The starting design was a 63-residue helical minibinder set against O-acetyl-ADP-ribose deacetylase, lying across a group of target loops and the helices beside them.

Target sequence: MKTRIHVVQGDITKLAVDVIVNAANPSLMGGGGVDGAIHRAAGPALLDACLKVRQQQGDCPTGHAVITLAGDLPAKAVVHTVGPVWRGGEQNEDQLLQDAYLNSLRLVAANSYTSVAFPAISTGVYGYPRAAAAEIAVKTVSEFITRHALPEQVYFVCYDEENAHLYERLLTQQGDE

Starting binder: RIDYDKLTYGMVIKMNRDERIAALAQIFAVTVEEMYKQLSEAELEEWIETLINLMRRLHEYRQ

Predicted starting complex, target first:
């Protein structure tokens, strides 16, 4: 289990994996933070693909995920998922964040992809507390890969060292239990 | 009142800073207060520039 999950400090747009996960907003049209970085690195084909998804279904609801081509990214596809806005923890935010990870993993497996990189979801402008979000991420991914052969490899890509240490600590705690 | 599906580059370049922040909040489904709470001034300026660049790319795409 632990050998299938990795923590990386760095730029998610540089990872050569099958799937890069984008922390998207419901419009799918891009934004700041990791979403902006992904769109800049992918080039205009990514926005074109997102606009086509919007034409077909409208917004991507919170907790949902969609898959597109990856443009110029060193990945085969991008999974765009929308995590919750943190509003105190009494509006089902934990389940919605769990759903964002689950629905992303299901798309990766359904398309026979073997590796996926996740950014921290909802911890930027959406304000989800970092430790609580990391706990959900680690638990959800760990439980999923126990029951599924795919993805073979999952990367938690952390912008800073503090977040990387948090994820590493949580993965160690799961092994000790 | 911004309909973000109808937002254009021409509209955004005429906006003042507060209007651009309001447009961003609508796109991200957050409040303006939440944006100010979670983003530094430097981050807000980066996000405003991202909005302008997004609208420029959409304008070029529609051409």
């Amino acid at each position: 289990m632990k050998t299938r999950i990795h923590v990386v400090q760095g730029d998610i747009t540089k990872l050569a994996v099958d799937v890069i996960v984008n922390a998207a907003n419901p419009s799918l049209m891009g934004g700041g933070g990791v979403d902006g970085a992904i769109h800049r690195a992918a080039g205009p084909a990514l926005l074109d693909a997102c606009l086509k998804v919007r034409q077909q279904q409208g917004d991507c609801p919170t907790g949902h995920a969609v898959i597109t081509l990856a443009g110029d990214l060193p990945a085969k596809a991008v999974v765009h998922t929308v995590g919750p806005v943190w509003r105190g923890g009494e509006q089902n935010e934990d389940q919605l964040l769990q759903d964002a990870y689950l629905n992303s993993l299901r798309l990766v497996a359904a398309n026979s992809y073997t590796s996926v990189a996740f950014p921290a979801i909802s911890t930027g402008v959406y304000g989800y507390p970092r430790a609580a979000a990391a706990e959900i991420a680690v638990k959800t991914v760990s439980e999923f890969i126990t029951r599924h052969a795919l993805p073979e490899q999952v990367y938690f890509v952390c912008y800073d060292e503090e977040n990387a240490h948090l994820y590493e600590r949580l993965l160690t705690q799961q092994g000790d239990e | 009142r911004i309909d973000y599906d109808k937002l254009t580059y021409g509209m955004v370049i005429k906006m003042n800073r507060d209007e651009r922040i309001a447009a961003l909040a609508q796109i991200f489904a957050v409040t303006v207060e939440e944006m100010y709470k979670q983003l530094s001034e430097a981050e807000l300026e980066e996000w405003i520039e991202t909005l302008i660049n997004l609208m420029r790319r959409l304008h070029e795409y529609r051409q």

All structures and outcomes here came from computing and comparing predicted interfaces, and none was measured.

The binder's fourth helix ran from the target's glycine-rich loop, around Gly31 and Gly32, to the target helix bearing Leu47 and Leu51. Its second and third helices met the target loops carrying Asn25, Arg87, Val125 and Tyr126. Its N-terminal loop lay by target Met29, with binder Asp5 forming a salt bridge to target Arg54. This design was the first reference.

The first round tried Leu58→Asp in the fourth helix, where the leucine rested against target Leu47 and Leu51. With this edit applied, predicted binding was greatly reduced. The variant had no reliable pose, but a carboxylate would presumably pay heavily for shedding its water between two leucines.

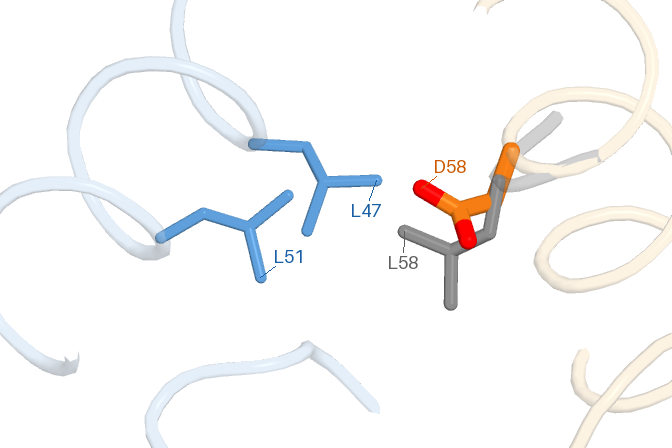
Leu58→Asp laid onto the earlier pose beside target Leu47 and Leu51, with the old side chain gray, the new one orange and target residues blue. The close-ups each come from a single predicted structure, whose polar contacts are dashed; the description keeps to bonds found in a majority of the models.

Next came Trp47→Thr, in the same helix, where the indole lay against target Gly32 and Val125. The variant's modelled grip on the target loosened sharply, and it could not be placed with confidence. Threonine was probably too small to span the two target loops.

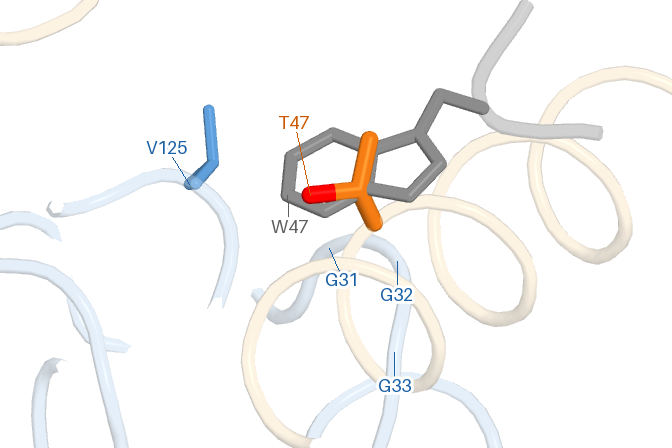
Trp47→Thr laid onto the earlier pose, with target Gly31, Gly32, Gly33 and Val125.

Tyr4→Gln changed an N-terminal loop residue that touched target Ser27 and Met29. In the prediction, this looked like a much worse binder than the reference. No dependable pose emerged, though a polar amide was likely a poor partner for the greasy methionine.

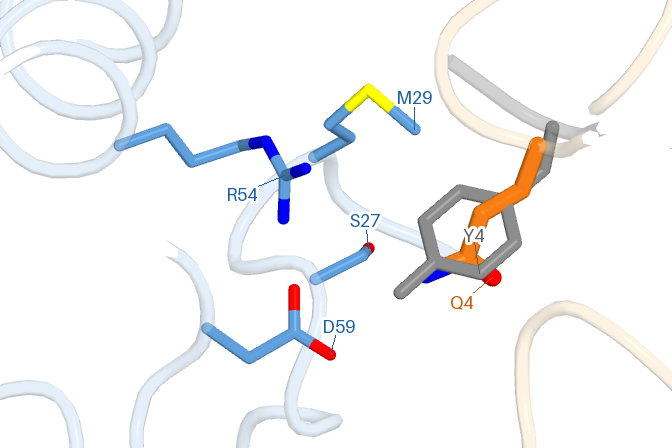
Tyr4→Gln laid onto the earlier pose, near target Ser27, Met29 and Arg54.

In the second helix, Phe28→Ile replaced a residue that packed against target Asn25 and Gly31 and made a backbone hydrogen bond to target Tyr126. The edit was predicted to leave the binder holding far less tightly. Its placement was uncertain; a shorter, β-branched side chain probably could not lie along these loops as a flat ring did.

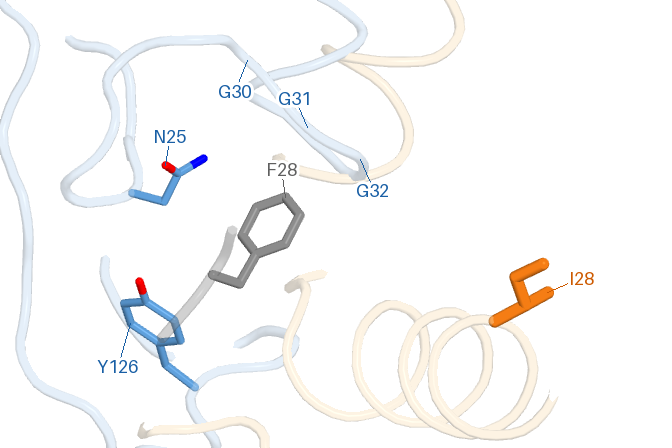
Phe28→Ile laid onto the earlier pose, among target Asn25, Gly31 and Tyr126.

Trp47→Glu returned to the tryptophan between target Gly32 and Val125. This variant was expected to bind worse, and it had no trustworthy pose. The drop was smaller than with threonine, but both results suggested that the site wanted a broad, largely nonpolar face.

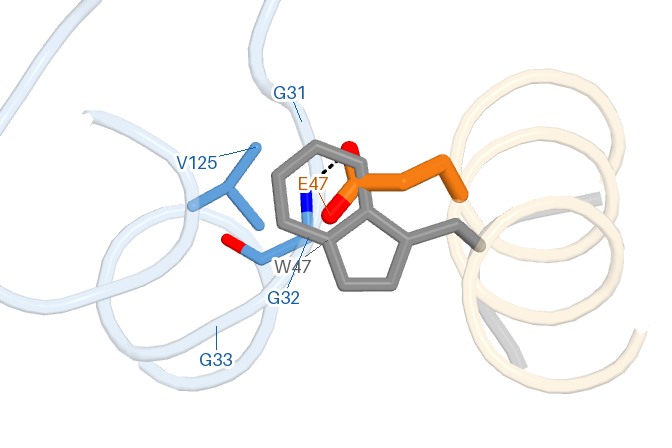
Trp47→Glu beside target Gly31, Gly32, Gly33 and Val125.

The next round made Arg57→Met in the fourth helix, where the arginine only grazed target His39 and Arg40. With methionine in place, computed binding was greatly enhanced, and this became the reference. Met57 settled against target Gly43 and Pro44. Elsewhere, binder Phe28 gained packing against target Val125 and Tyr126, and binder Tyr4 against target Arg54, while binder Leu54 and Tyr61 lost target Met29 and Leu51, respectively. The edit plausibly both removed a positive charge near target Arg40 and supplied a flexible nonpolar partner for the proline.

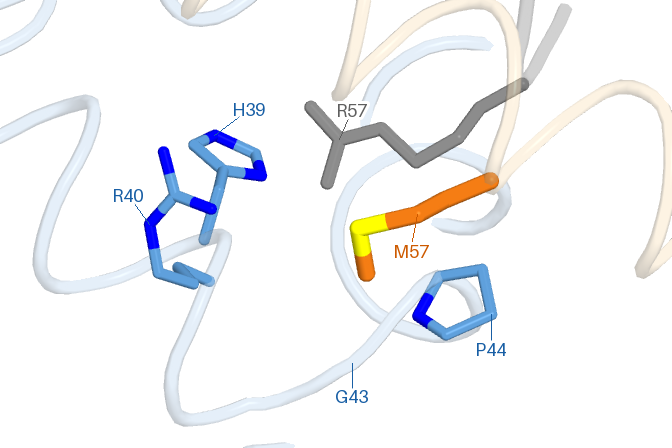
Arg57→Met with target His39, Arg40, Gly43 and Pro44.

On that background, Leu7→Phe altered a loop residue that just brushed target Met29. The predicted grip loosened a great deal. Phe7 found no lasting contact, and the binder shifted. Its Phe28 lost the packing with target Val125 and the hydrogen bond to target Tyr126, while its Ala29 traded target Pro26 for a backbone hydrogen bond to target Arg87. Binder Met57 and Leu58 picked up target Leu47 and Met29, respectively, apparently without making up the loss. The ring may have fitted poorly in the leucine's space.

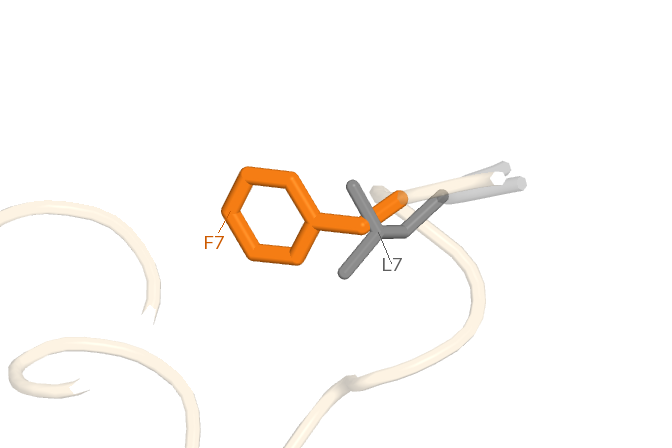
Leu7→Phe with the old binder laid onto the new pose and no target residue near enough to draw.

Met55→Arg changed a fourth-helix residue that also made only glancing contact with target Met29. As modelled, the variant looked far worse than the reference and had no reliable pose. So slight a contact did not explain the loss, although a charge might have disturbed the nonpolar packing nearby.

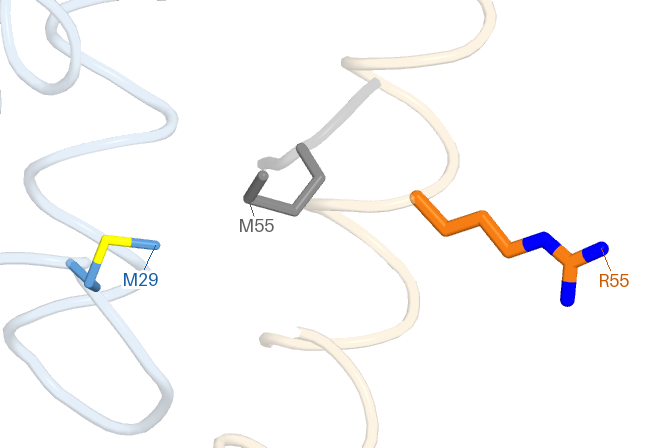
Met55→Arg laid onto the earlier pose, beside target Met29.

Phe28→Asp followed, at a ring that now touched target Asn25, Gly30, Gly31, Val125 and Tyr126. By prediction, it left the binder far less tightly bound, with no convincing placement. Since nonpolar isoleucine had also fared badly, the ring's size and shape probably mattered beyond simple hydrophobicity.

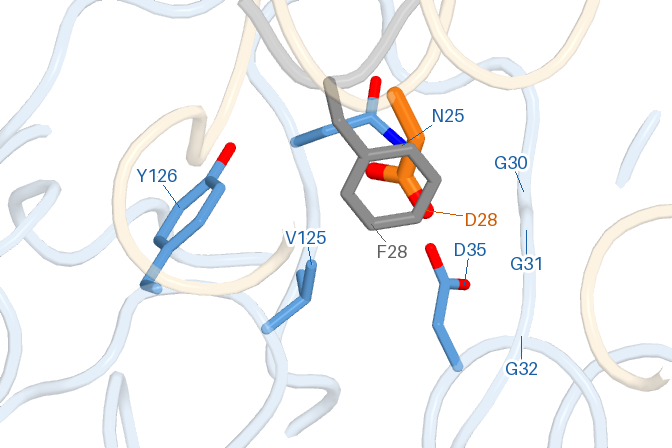
Phe28→Asp laid onto the earlier pose, among target Asn25, Gly30, Gly31, Asp35, Val125 and Tyr126.

Leu7→Val put a smaller side chain at the loop position skirting target Met29. The variant was computed to bind much worse. Val7 made no consistent contact with the target, but the contacts hardly accounted for so large an effect. Together with the phenylalanine result, it suggested that leucine's particular shape helped seat the loop.

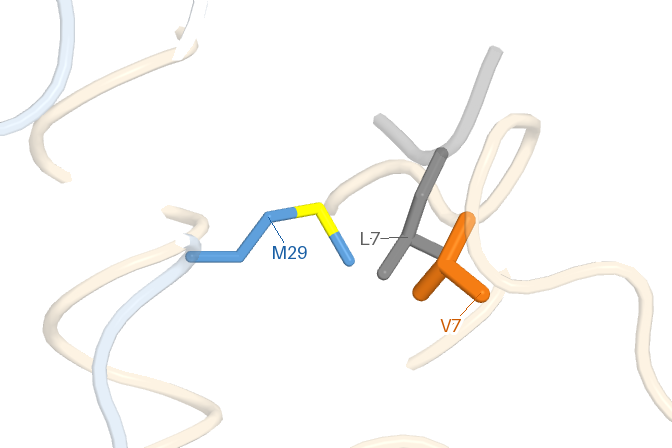
Leu7→Val near target Met29.

In the third helix, Glu34→Trp replaced the salt-bridge partner of target Arg87. With this edit, predicted binding was reduced. The tryptophan did pack against target Val85, Val125 and Tyr126, but that added surface seemed to be worth less than the charge pair.

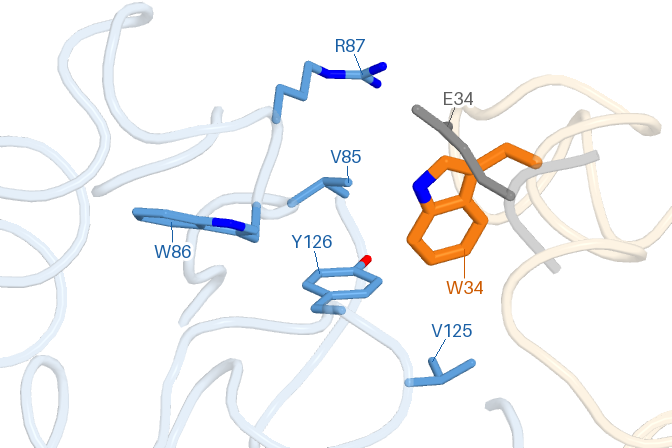
Glu34→Trp with target Val85, Arg87, Val125 and Tyr126.

One turn along, Gln38→Phe changed a residue that leaned on target Val125. The modelled grip loosened. Phe38 reached target Val125, Tyr126 and Gly127, while binder Phe28 lost its contact with that valine, so the two rings may have competed for the same loop.

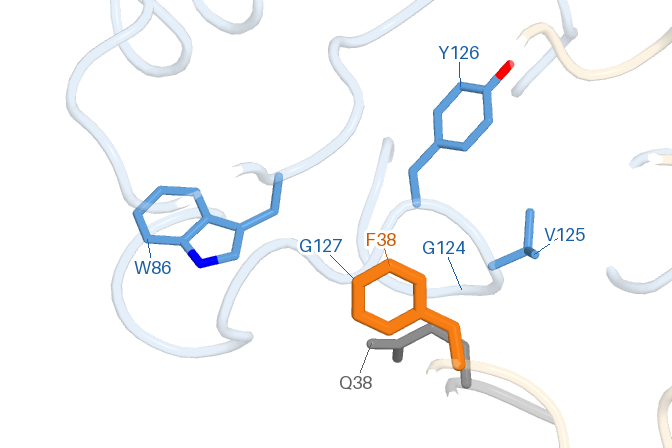
Gln38→Phe against target Val125, Tyr126 and Gly127.

Back in the fourth helix, Thr50→Lys altered a residue sitting against target Gly31. The variant looked like a far weaker binder than the reference in the prediction, and its pose was unresolved. A long cationic side chain probably had little room against the glycine-rich loop, and target Arg40 may have repelled it.

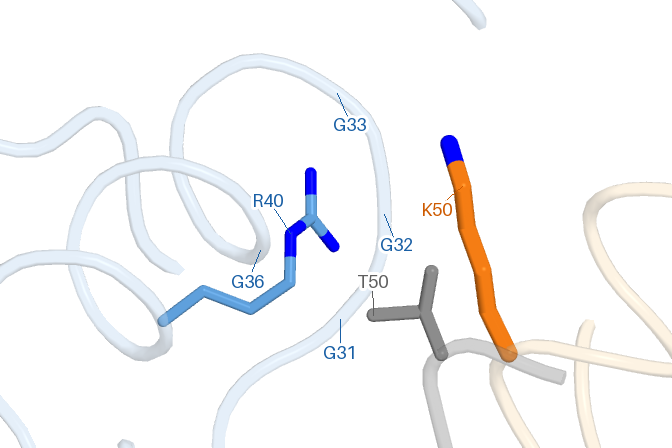
Thr50→Lys near target Gly31, Gly36 and Arg40.

The following round made Asn53→Glu, a turn further on, where the asparagine had no persistent target contact. This was predicted to leave the binder much more tightly bound, and the design carrying Met57 and Glu53 became the reference. Glu53 lay against target Arg40, while binder Trp47 gained target Gly33 and binder Thr50 gained target Gly36. Charge complementarity with the arginine likely helped seat this stretch of helix.

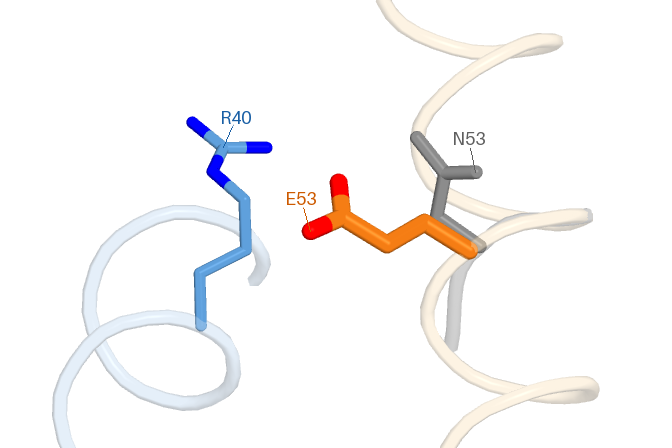
Asn53→Glu beside target Arg40.

Near the binder's C-terminus, Arg62→Phe replaced an arginine salt-bridged to target Asp48. The variant was expected to bind worse. Phe62 still touched the aspartate, but a neutral ring was presumably a poor substitute for an opposite charge.

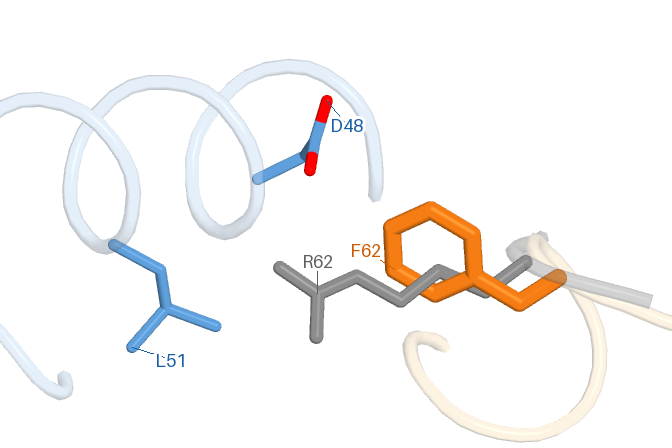
Arg62→Phe with target Asp48 and Leu51.

Tyr4→Leu revisited the loop tyrosine, which by then contacted target Ser27, Met29 and Arg54. With leucine there, modelled binding was enhanced, and the edit was kept. Of the three contacts, Leu4 retained only Met29, and binder Leu7 now packed against that methionine too. Set beside the glutamine result, this suggested that the position needed a nonpolar side chain but not necessarily a ring.

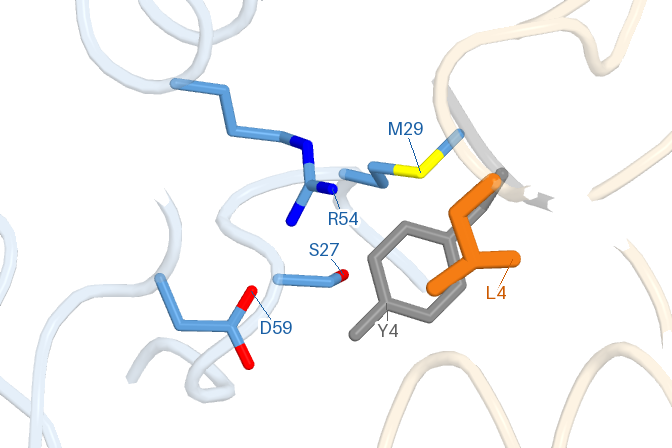
Tyr4→Leu near target Ser27, Met29 and Arg54.

The best design of the series combined Tyr4→Leu, Asn53→Glu and Arg57→Met. It ranked far above the start, and its interface was predicted with confidence.

Final binder: RIDLDKLTYGMVIKMNRDERIAALAQIFAVTVEEMYKQLSEAELEEWIETLIELMRMLHEYRQ

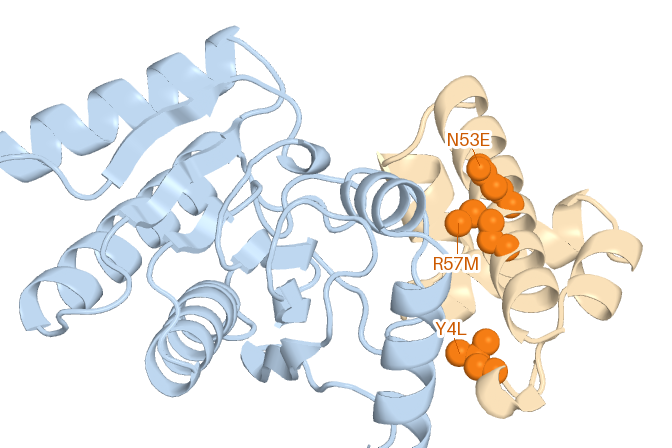
The whole final complex, with the target pale blue, the binder pale orange and the side chains that differ from the start as orange spheres.

For this target, the predictions favored large aromatics at binder positions 28 and 47, lying between the target's glycine-rich loop and its Val125 loop. They favored flexible or aliphatic nonpolar side chains at the other hydrophobic patches: binder Leu4 and Leu7 on target Met29, binder Met57 on target Gly43 and Pro44, and binder Leu58 on target Leu47. Charged target residues were best met by opposite charges. In the final model, binder Glu34, Glu53 and Arg62 formed salt bridges with target Arg87, Arg40 and Asp48, respectively; binder Asp5 paired with target Arg54 but was never varied. Binder Thr50, which ended up hydrogen-bonded to target Arg40, was better kept than changed to lysine.

The predictions disfavored polar or charged replacements at the nonpolar contacts, positive charge near target Arg40, and new aromatic rings at binder positions 34, 38 and 62, even when those touched more of the target. They also argued for keeping binder Leu7 and Met55, where light contact with the target did not mean the position was free to change.